Q: What is the target?

A: It is an ArsR family transcriptional regulator from Corynebacterium, possibly just one domain of it.

Q: Where is the site, and what are the starting sequences?

Target: MDSLIERRLAELESRIVALEASASTRPDQKPTVRYDEVAGTVSFGGQAITGAGEVEYQWHRPTDYLRQEAFESSLERVGALAHPVRHAIMQQLLTTSTSVHELVELGIVSSTGTAYHHISALQASGWVRKKDGVLSIPPGRIIPLLTIVAAGENH

Starting minibinder, 81 residues: MSARERPAAEIIADILRENPDAEVYEVEDAGDVFPDLPPGARIYVVILPDGTLVVFIEERYGPYGPSLSWLRVYPDDEEEE

Predicted structure:
């Protein structure tokens, strides 16, 4: 751990000590005030126990960010999931981490060439991680993936 | 209402109170999960003694207002591969 990291850790520790002292001795100085928000926020999260891992996740984004900058930039990542073979791959990975060869043997992917094409797309969009020939869902993608499935229900 | 986001430091203080041996780091990137960071975002990684990992993404002064997001990853109970 280099000296820069040690300095940042000490700063965080100092902030934590000050916050604890403030919570125990400082009177509540901030009245409950209703602030006008321009467009509000959108939030999602959850807790999941899956074969891909056990995670708890909370994501909060301003509505203006989502409808402007994120709206177009998220298209590639969401679009990567919109394929029947990739859907089947992700469903398998929610059950257990799986090698490329296992996906072909299980019949989830019809050929080796097609398998690498789909896996490359999922890796590029951050939905799949490959380590030592084994595919898995990154922990930070479990709840987002399930949220996309839930949003796709009939509402 | 612009409900003030709890600062990451406040939440981390709660964690350290319950887990005095936890390690806390501020990092420059969070690996493949967060490939692009908003300007001004700060990333904190908390490692609990039992192997639980907590990652905070805090944006306090971004162009769209403050936000705090997090991921908690519990240790695997299964054998690898």

A: The site centres on the target strand from Glu54 to Pro62, which pairs with the binder's fourth strand. Target Pro139 and Gly140 lie alongside, and the target's first helix also meets the binder. All structures and outcomes here are computed from modelled interfaces, not measured.

Q: What do p.Glu5Lys, p.Ala9Gln and p.Tyr74Phe do to the binder?

A: Together they are predicted to destabilize the complex. Binder positions 5 and 9 hardly touch the target before or after. Phe74, just past the fourth strand, keeps the backbone hydrogen bond to target Glu54 but lacks tyrosine's hydroxyl and loses the bond to target Glu56. The pose also moves, so the cause is uncertain.

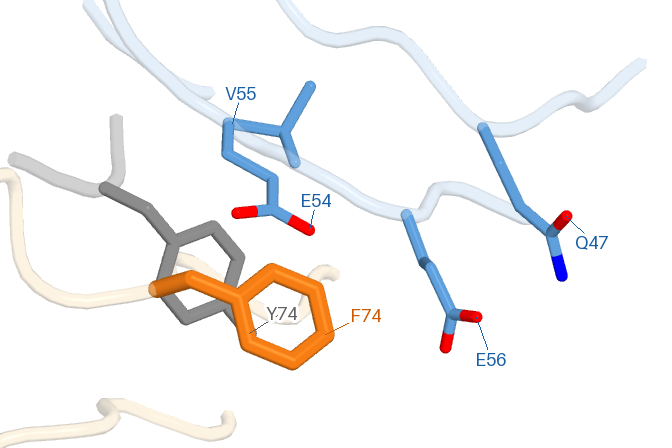
Position 74 with p.Tyr74Phe near target Glu54, Val55 and Glu56, showing the old side chain in gray, the new in orange and target residues in blue. The close-ups each come from a single predicted structure, whose polar contacts are dashed; only those that persist from model to model count as bonds in the text.

Q: What about p.Phe34Met, in a binder loop?

A: Predicted affinity is higher, and this candidate becomes the parent sequence. Phe34 rests on target Trp59, whereas Met34 lies against target Tyr57, perhaps fitting there because it is flexible. As the binder resettles, its Ala9 and Ile12 reach target Leu19 and its Asp21 forms a salt bridge with target Arg8, which may contribute.

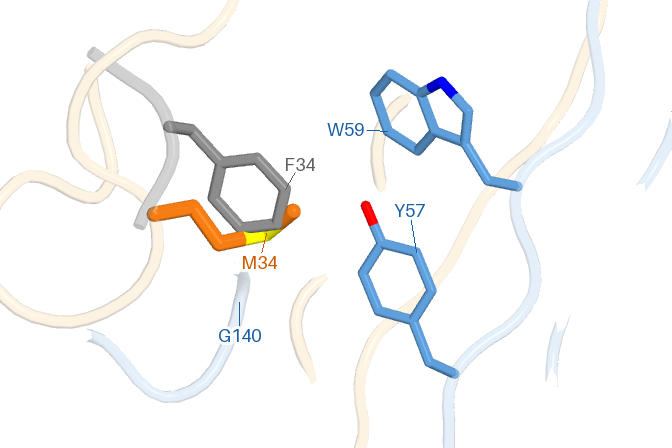
Overlaid poses for p.Phe34Met, with target Tyr57, Trp59 and Gly140.

Q: How do p.Glu5Asn, p.Ser69Asp and p.Tyr74Phe fare together?

A: This candidate is predicted to bind worse. Asp69, on the fourth strand, adds a salt bridge to target Arg61, but Asn5 gives up packing against target Tyr35, and Phe74 again lacks the hydrogen bond to target Glu56. The shifted binder also loses its Leu19 and Arg8 contacts on the target.

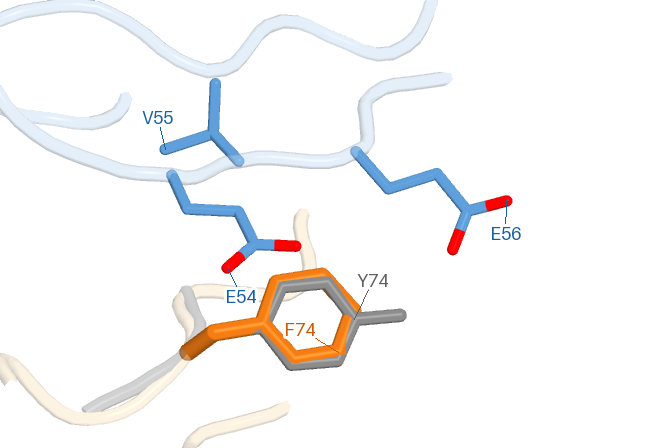
Overlaid poses for p.Tyr74Phe, with target Glu54, Val55 and Glu56.

Q: And p.Tyr74Asn alone?

A: The binder is less likely to bind, by the model. Asn74 gains a hydrogen bond to target Glu54 but neither packs against nor bonds to target Glu56, probably because it is too short. The pose changes too.

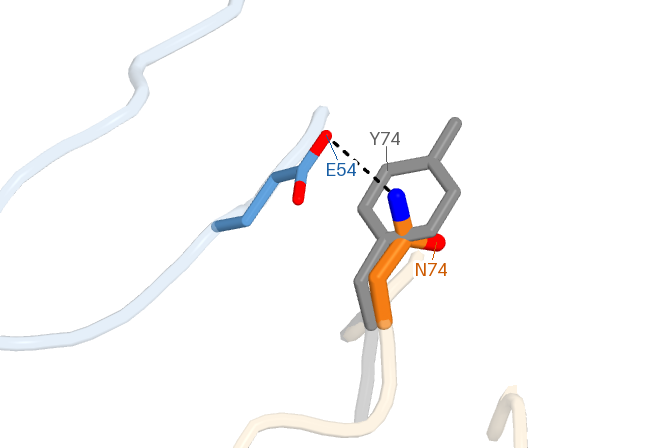
Overlaid poses for p.Tyr74Asn, with target Glu54.

Q: Histidine has a polar ring. What does p.Tyr74His do?

A: Predicted affinity is lower. His74 holds on to target Glu54 but loses target Glu56 as the binder moves, suggesting that a smaller ring cannot match tyrosine's reach.

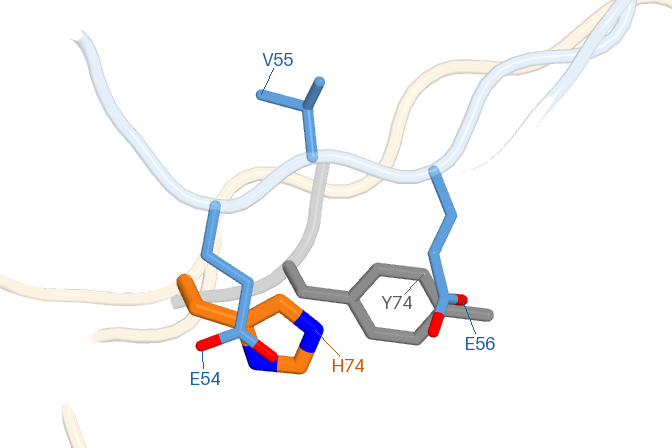
Position 74 with p.Tyr74His, beside target Glu54, Val55 and Glu56.

Q: What about an aliphatic side chain, p.Tyr74Ile?

A: It is predicted to destabilize the complex. Ile74 also keeps only target Glu54. As with asparagine and histidine, the pose shifts and the contacts with target Leu19 and Arg8 go, so Tyr74 may help position the whole binder. It stays in the parent sequence.

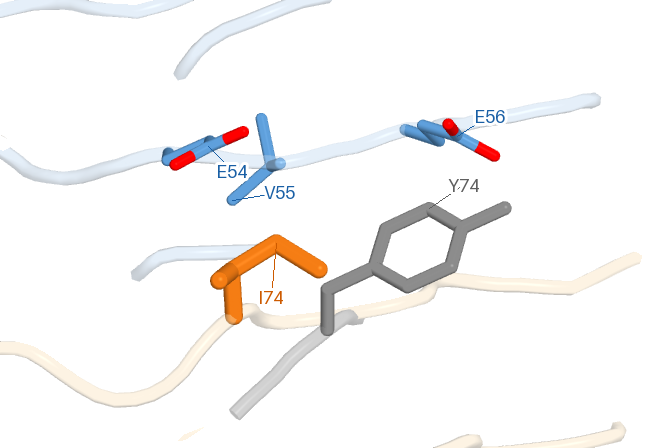
Position 74 with p.Tyr74Ile, near target Glu54, Val55 and Glu56.

Q: What happens with p.Tyr61Phe, in the loop before the fourth strand?

A: The candidate is predicted to bind better and becomes the parent sequence. Phe61 preserves the packing against target Arg61, Pro62 and Tyr65, while dropping the hydrogen bond to that arginine. One possible reason is that the hydroxyl's bond does not repay the cost of removing it from water.

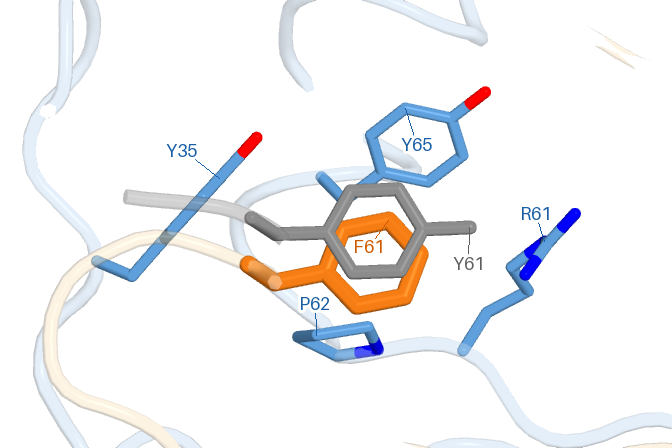
Overlaid poses for p.Tyr61Phe, with target Tyr35, Arg61, Pro62 and Tyr65.

Q: How about p.Phe61Pro, p.Ser67Asn and p.Leu71Arg?

A: This candidate is far less likely to bind, by the model, and cannot be placed reliably. In the parent sequence, Ser67 only grazes target His60, but Phe61 packs with its ring and Leu71, on the fourth strand, sits among target Val55, Tyr57, Pro139 and Gly140. Losing the ring or putting charge into that nonpolar patch could each be costly.

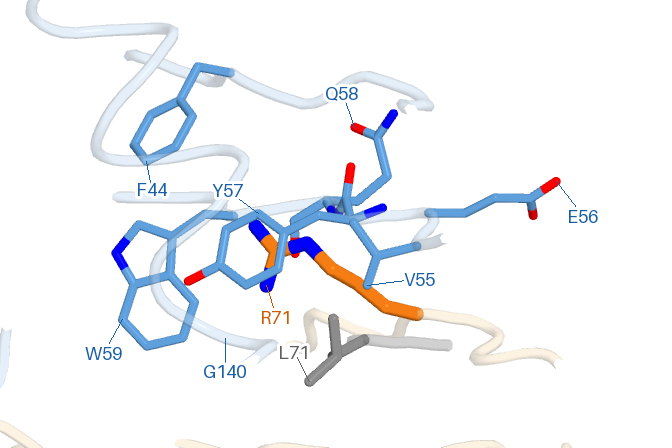
The p.Leu71Arg variant laid onto the parent's pose, with target Phe44, Val55 to Trp59 and Gly140.

Q: What does p.Leu71Thr do by itself?

A: It lowers predicted affinity. Of leucine's partners on the target, Thr71 retains only Tyr57, and the pose shifts. A small, partly polar side chain probably underfills the patch.

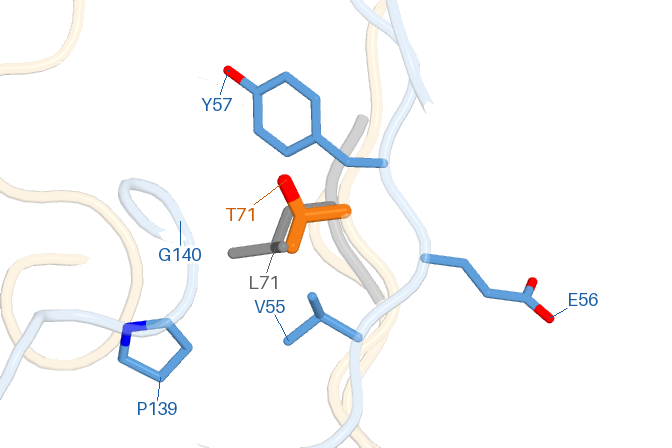
Position 71 with p.Leu71Thr, among target Val55, Tyr57, Pro139 and Gly140.

Q: What about reversing a loop charge with p.Arg60Asp?

A: Predicted affinity is about the same, so the parent sequence stands. Arg60 has no lasting partner, while Asp60 forms a salt bridge with target Arg26. The pose moves and binder Phe61 leaves target Arg61, possibly offsetting any gain.

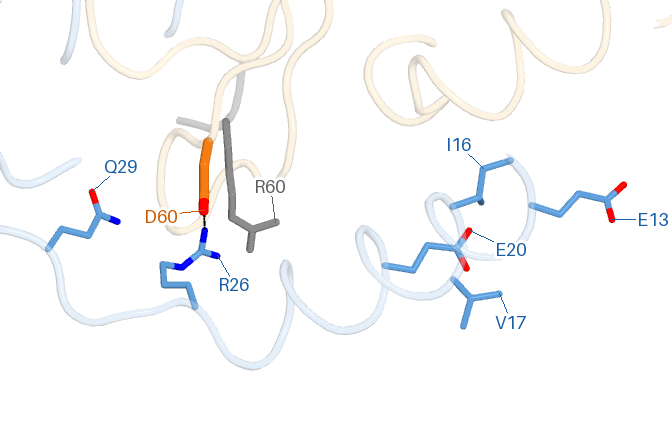
Position 60 with p.Arg60Asp, near target Glu20, Arg26 and Gln29.

Q: And p.Tyr64Phe, in the same loop?

A: It is predicted to bind about equally well and is not kept. The ring stays on target Tyr35 but trades target Pro62 for Asp36 and Glu37 in a shifted pose. The hydroxyl seems dispensable here.

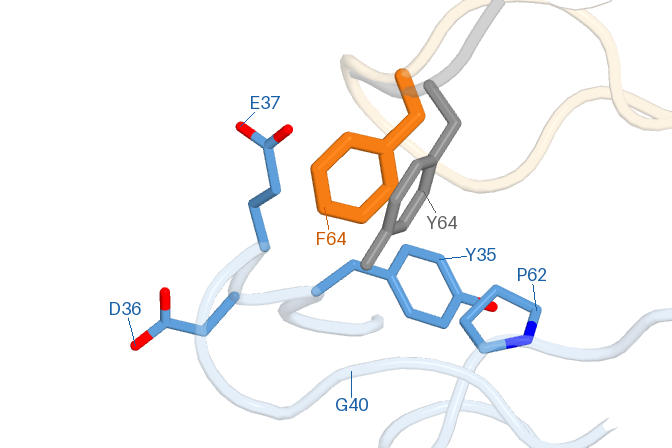
Position 64 with p.Tyr64Phe, beside target Tyr35, Asp36, Glu37 and Pro62.

Q: How does p.Leu71Ile compare?

A: Predicted stability barely changes, and Leu71 remains. Ile71 still touches target Val55, Tyr57 and Pro139, missing only Gly140. Set beside threonine, this suggests that nonpolar bulk matters more than exact branching.

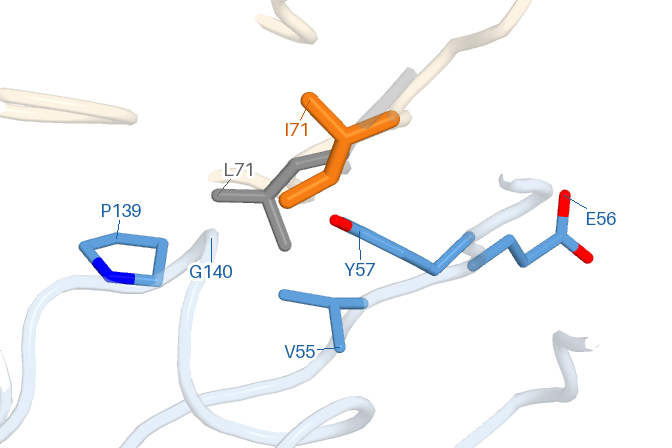
Position 71 with p.Leu71Ile, near target Val55, Tyr57, Pro139 and Gly140.

Q: What comes of the loop substitutions p.Asp36Gln, p.Arg60Asp and p.Gly62Asn?

A: The candidate is about as likely to bind, by the model, and is set aside. Gln36 swaps a salt bridge with target Arg77 for hydrogen bonds to target Arg141 and the Ala124 backbone. Asp60 pairs with target Lys30, and Asn62 bonds backbone to backbone with target Tyr35, while binder Phe61 again leaves target Arg61. The new polar contacts bring no net benefit.

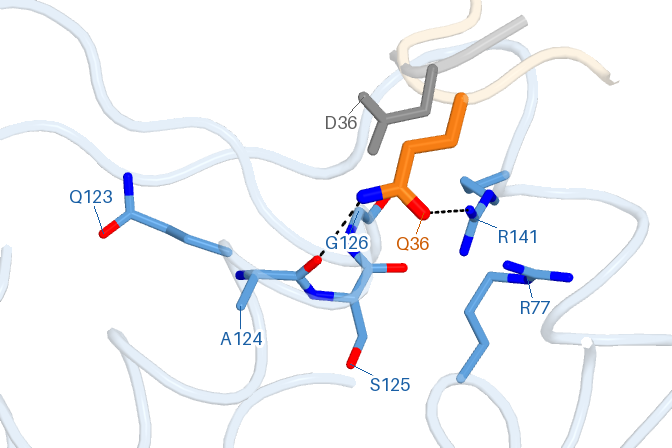
Position 36 with p.Asp36Gln, near target Arg77, Ala124 and Arg141.

Q: And p.Asp36Gln with p.Gly31Asp and p.Ile57Val?

A: These are predicted to stabilize the complex, and all three enter the parent sequence. Gln36 hydrogen-bonds to target Arg77 and the Ala124 backbone. Val57, on the third strand, packs against target Trp59 as isoleucine does, and loop position 31 has no steady partner either way. Binder Val33, Pro35 and Pro38 gain contacts with target Pro139, Arg141 and Trp59, respectively. The loop may be better seated, though no single substitution can be credited.

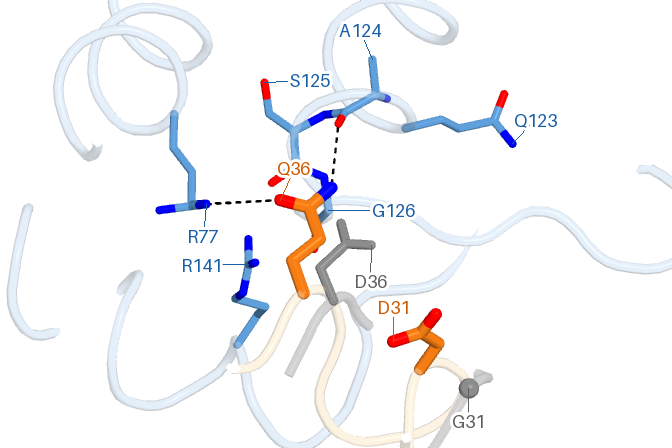
The substitutions p.Asp36Gln and p.Gly31Asp, with target Arg77, Ala124 and Arg141.

Q: What do p.Leu16Ile, p.Met34Phe and p.Leu71Tyr do?

A: Predicted affinity is much lower. Phe34 loses methionine's contact with target Tyr57, Tyr71 loses target Val55, and helix position 16 has little contact to lose. The pose shifts, pulling binder Asp32 from target Arg129 and binder Val33 from target Pro139 and Gly140. The larger rings may crowd the interface, but their effects cannot be separated.

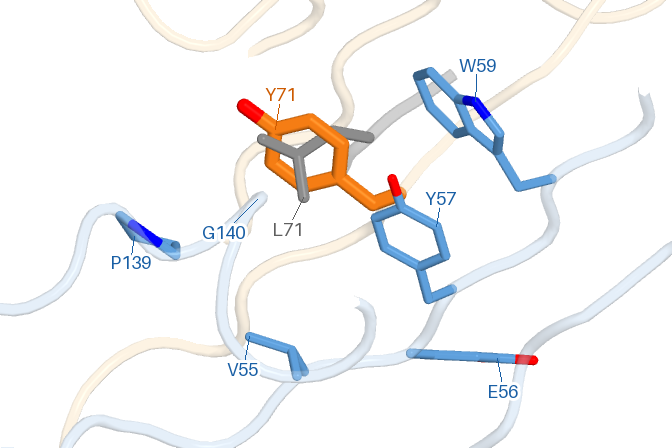
Position 71 with p.Leu71Tyr, among target Val55, Tyr57, Trp59, Pro139 and Gly140.

Q: What about p.Ala9Leu, p.Asp21Asn and p.Ser69Asn?

A: They leave predicted stability essentially unchanged and are not carried forward. Leu9 reaches from the binder's helix to target Leu19, and Asn21 just brushes target Arg8. Asn69, like serine, rests on target Trp59 and bonds to the target's His60 backbone, so either small polar residue seems to serve.

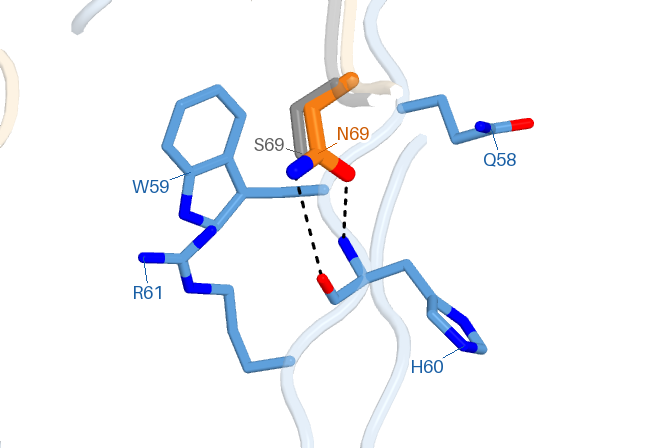
Position 69 with p.Ser69Asn, beside target Gln58, Trp59, His60 and Arg61.

Q: How do p.Gln36Asp, p.Arg60Asp and p.Phe61Tyr fare?

A: The combination is predicted to bind worse. Asp36 makes salt bridges with target Arg77 and Arg141 but loses the backbone bond to target Ala124, and Asp60 scarcely meets the target. Tyr61 loses target Tyr65 in a shifted pose. This agrees with the earlier preference for Phe61 without isolating it.

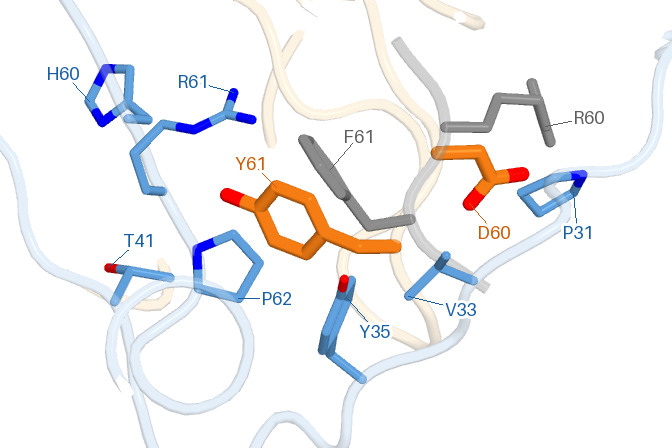
The substitutions p.Phe61Tyr and p.Arg60Asp, with target Val33, Tyr35, Arg61 and Pro62.

Q: What does p.Val33Leu do in its loop?

A: Predicted affinity holds roughly level, and Val33 stays. Leu33 loses the packing against target Pro139 but keeps the backbone hydrogen bond to target Gly140, which may matter more than the side chain.

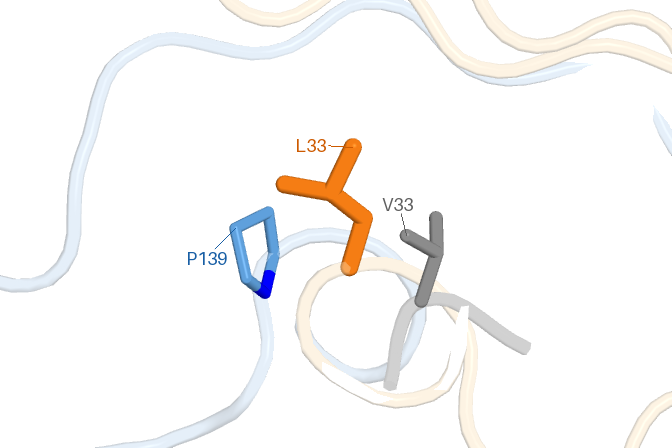
Position 33 with p.Val33Leu, next to target Pro139.

Q: And p.Glu58Ser, on the third strand?

A: It is predicted to destabilize the complex. Neither residue touches the target consistently, so the contacts do not explain this result.

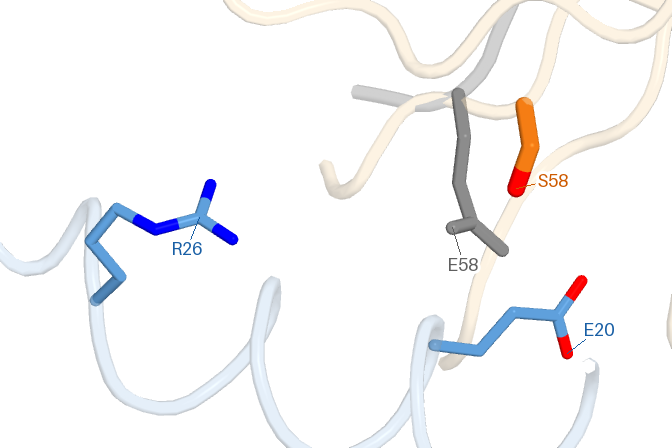
Position 58 with p.Glu58Ser, with target Glu20 and Arg26.

Q: Which design is best overall?

A: The one carrying p.Gly31Asp, p.Phe34Met, p.Asp36Gln, p.Ile57Val and p.Tyr61Phe. It is predicted to bind far better than the start, with a confidently modelled interface.

Its sequence: MSARERPAAEIIADILRENPDAEVYEVEDADDVMPQLPPGARIYVVILPDGTLVVFVEERFGPYGPSLSWLRVYPDDEEEE

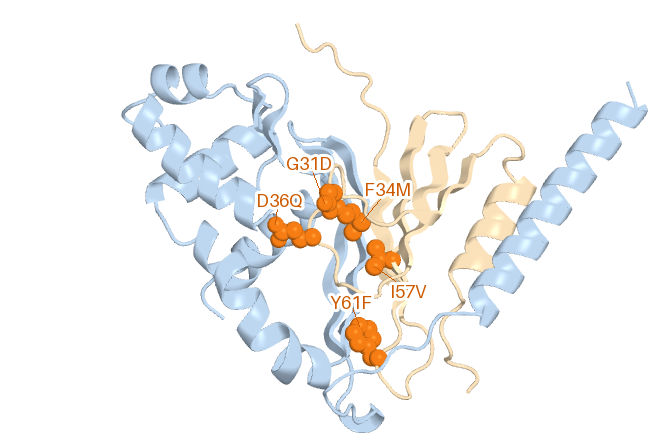
The whole final complex, with the target in pale blue, the binder in pale orange and side chains that differ from the start as orange spheres.

Q: What does this target want from a binder?

A: The predictions favor backbone pairing of binder Trp70, Arg72 and Tyr74 with target Gln58, Glu56 and Glu54. Along that stretch, they favor leucine or isoleucine at 71 for the patch around target Val55, Tyr57 and Pro139, and tyrosine at 74, which both packs against and bonds to target Glu56. A small polar residue suits 69.

In the binder's loops, they favor methionine at 34 against target Tyr57 and phenylalanine at 61 against target Pro62 and Tyr65. The best design also covers target Trp59 with Leu37, Pro38 and Val57, and bonds to target Gly140 through the Val33 backbone. Its Gln36 is supported only in combination.

The predictions argue against shrinking Leu71 to threonine or replacing Tyr74, and against serine for Glu58. Arginine or tyrosine at 71 is suspect, though each appears only with other substitutions. Added salt bridges are no reliable route to higher predicted affinity here.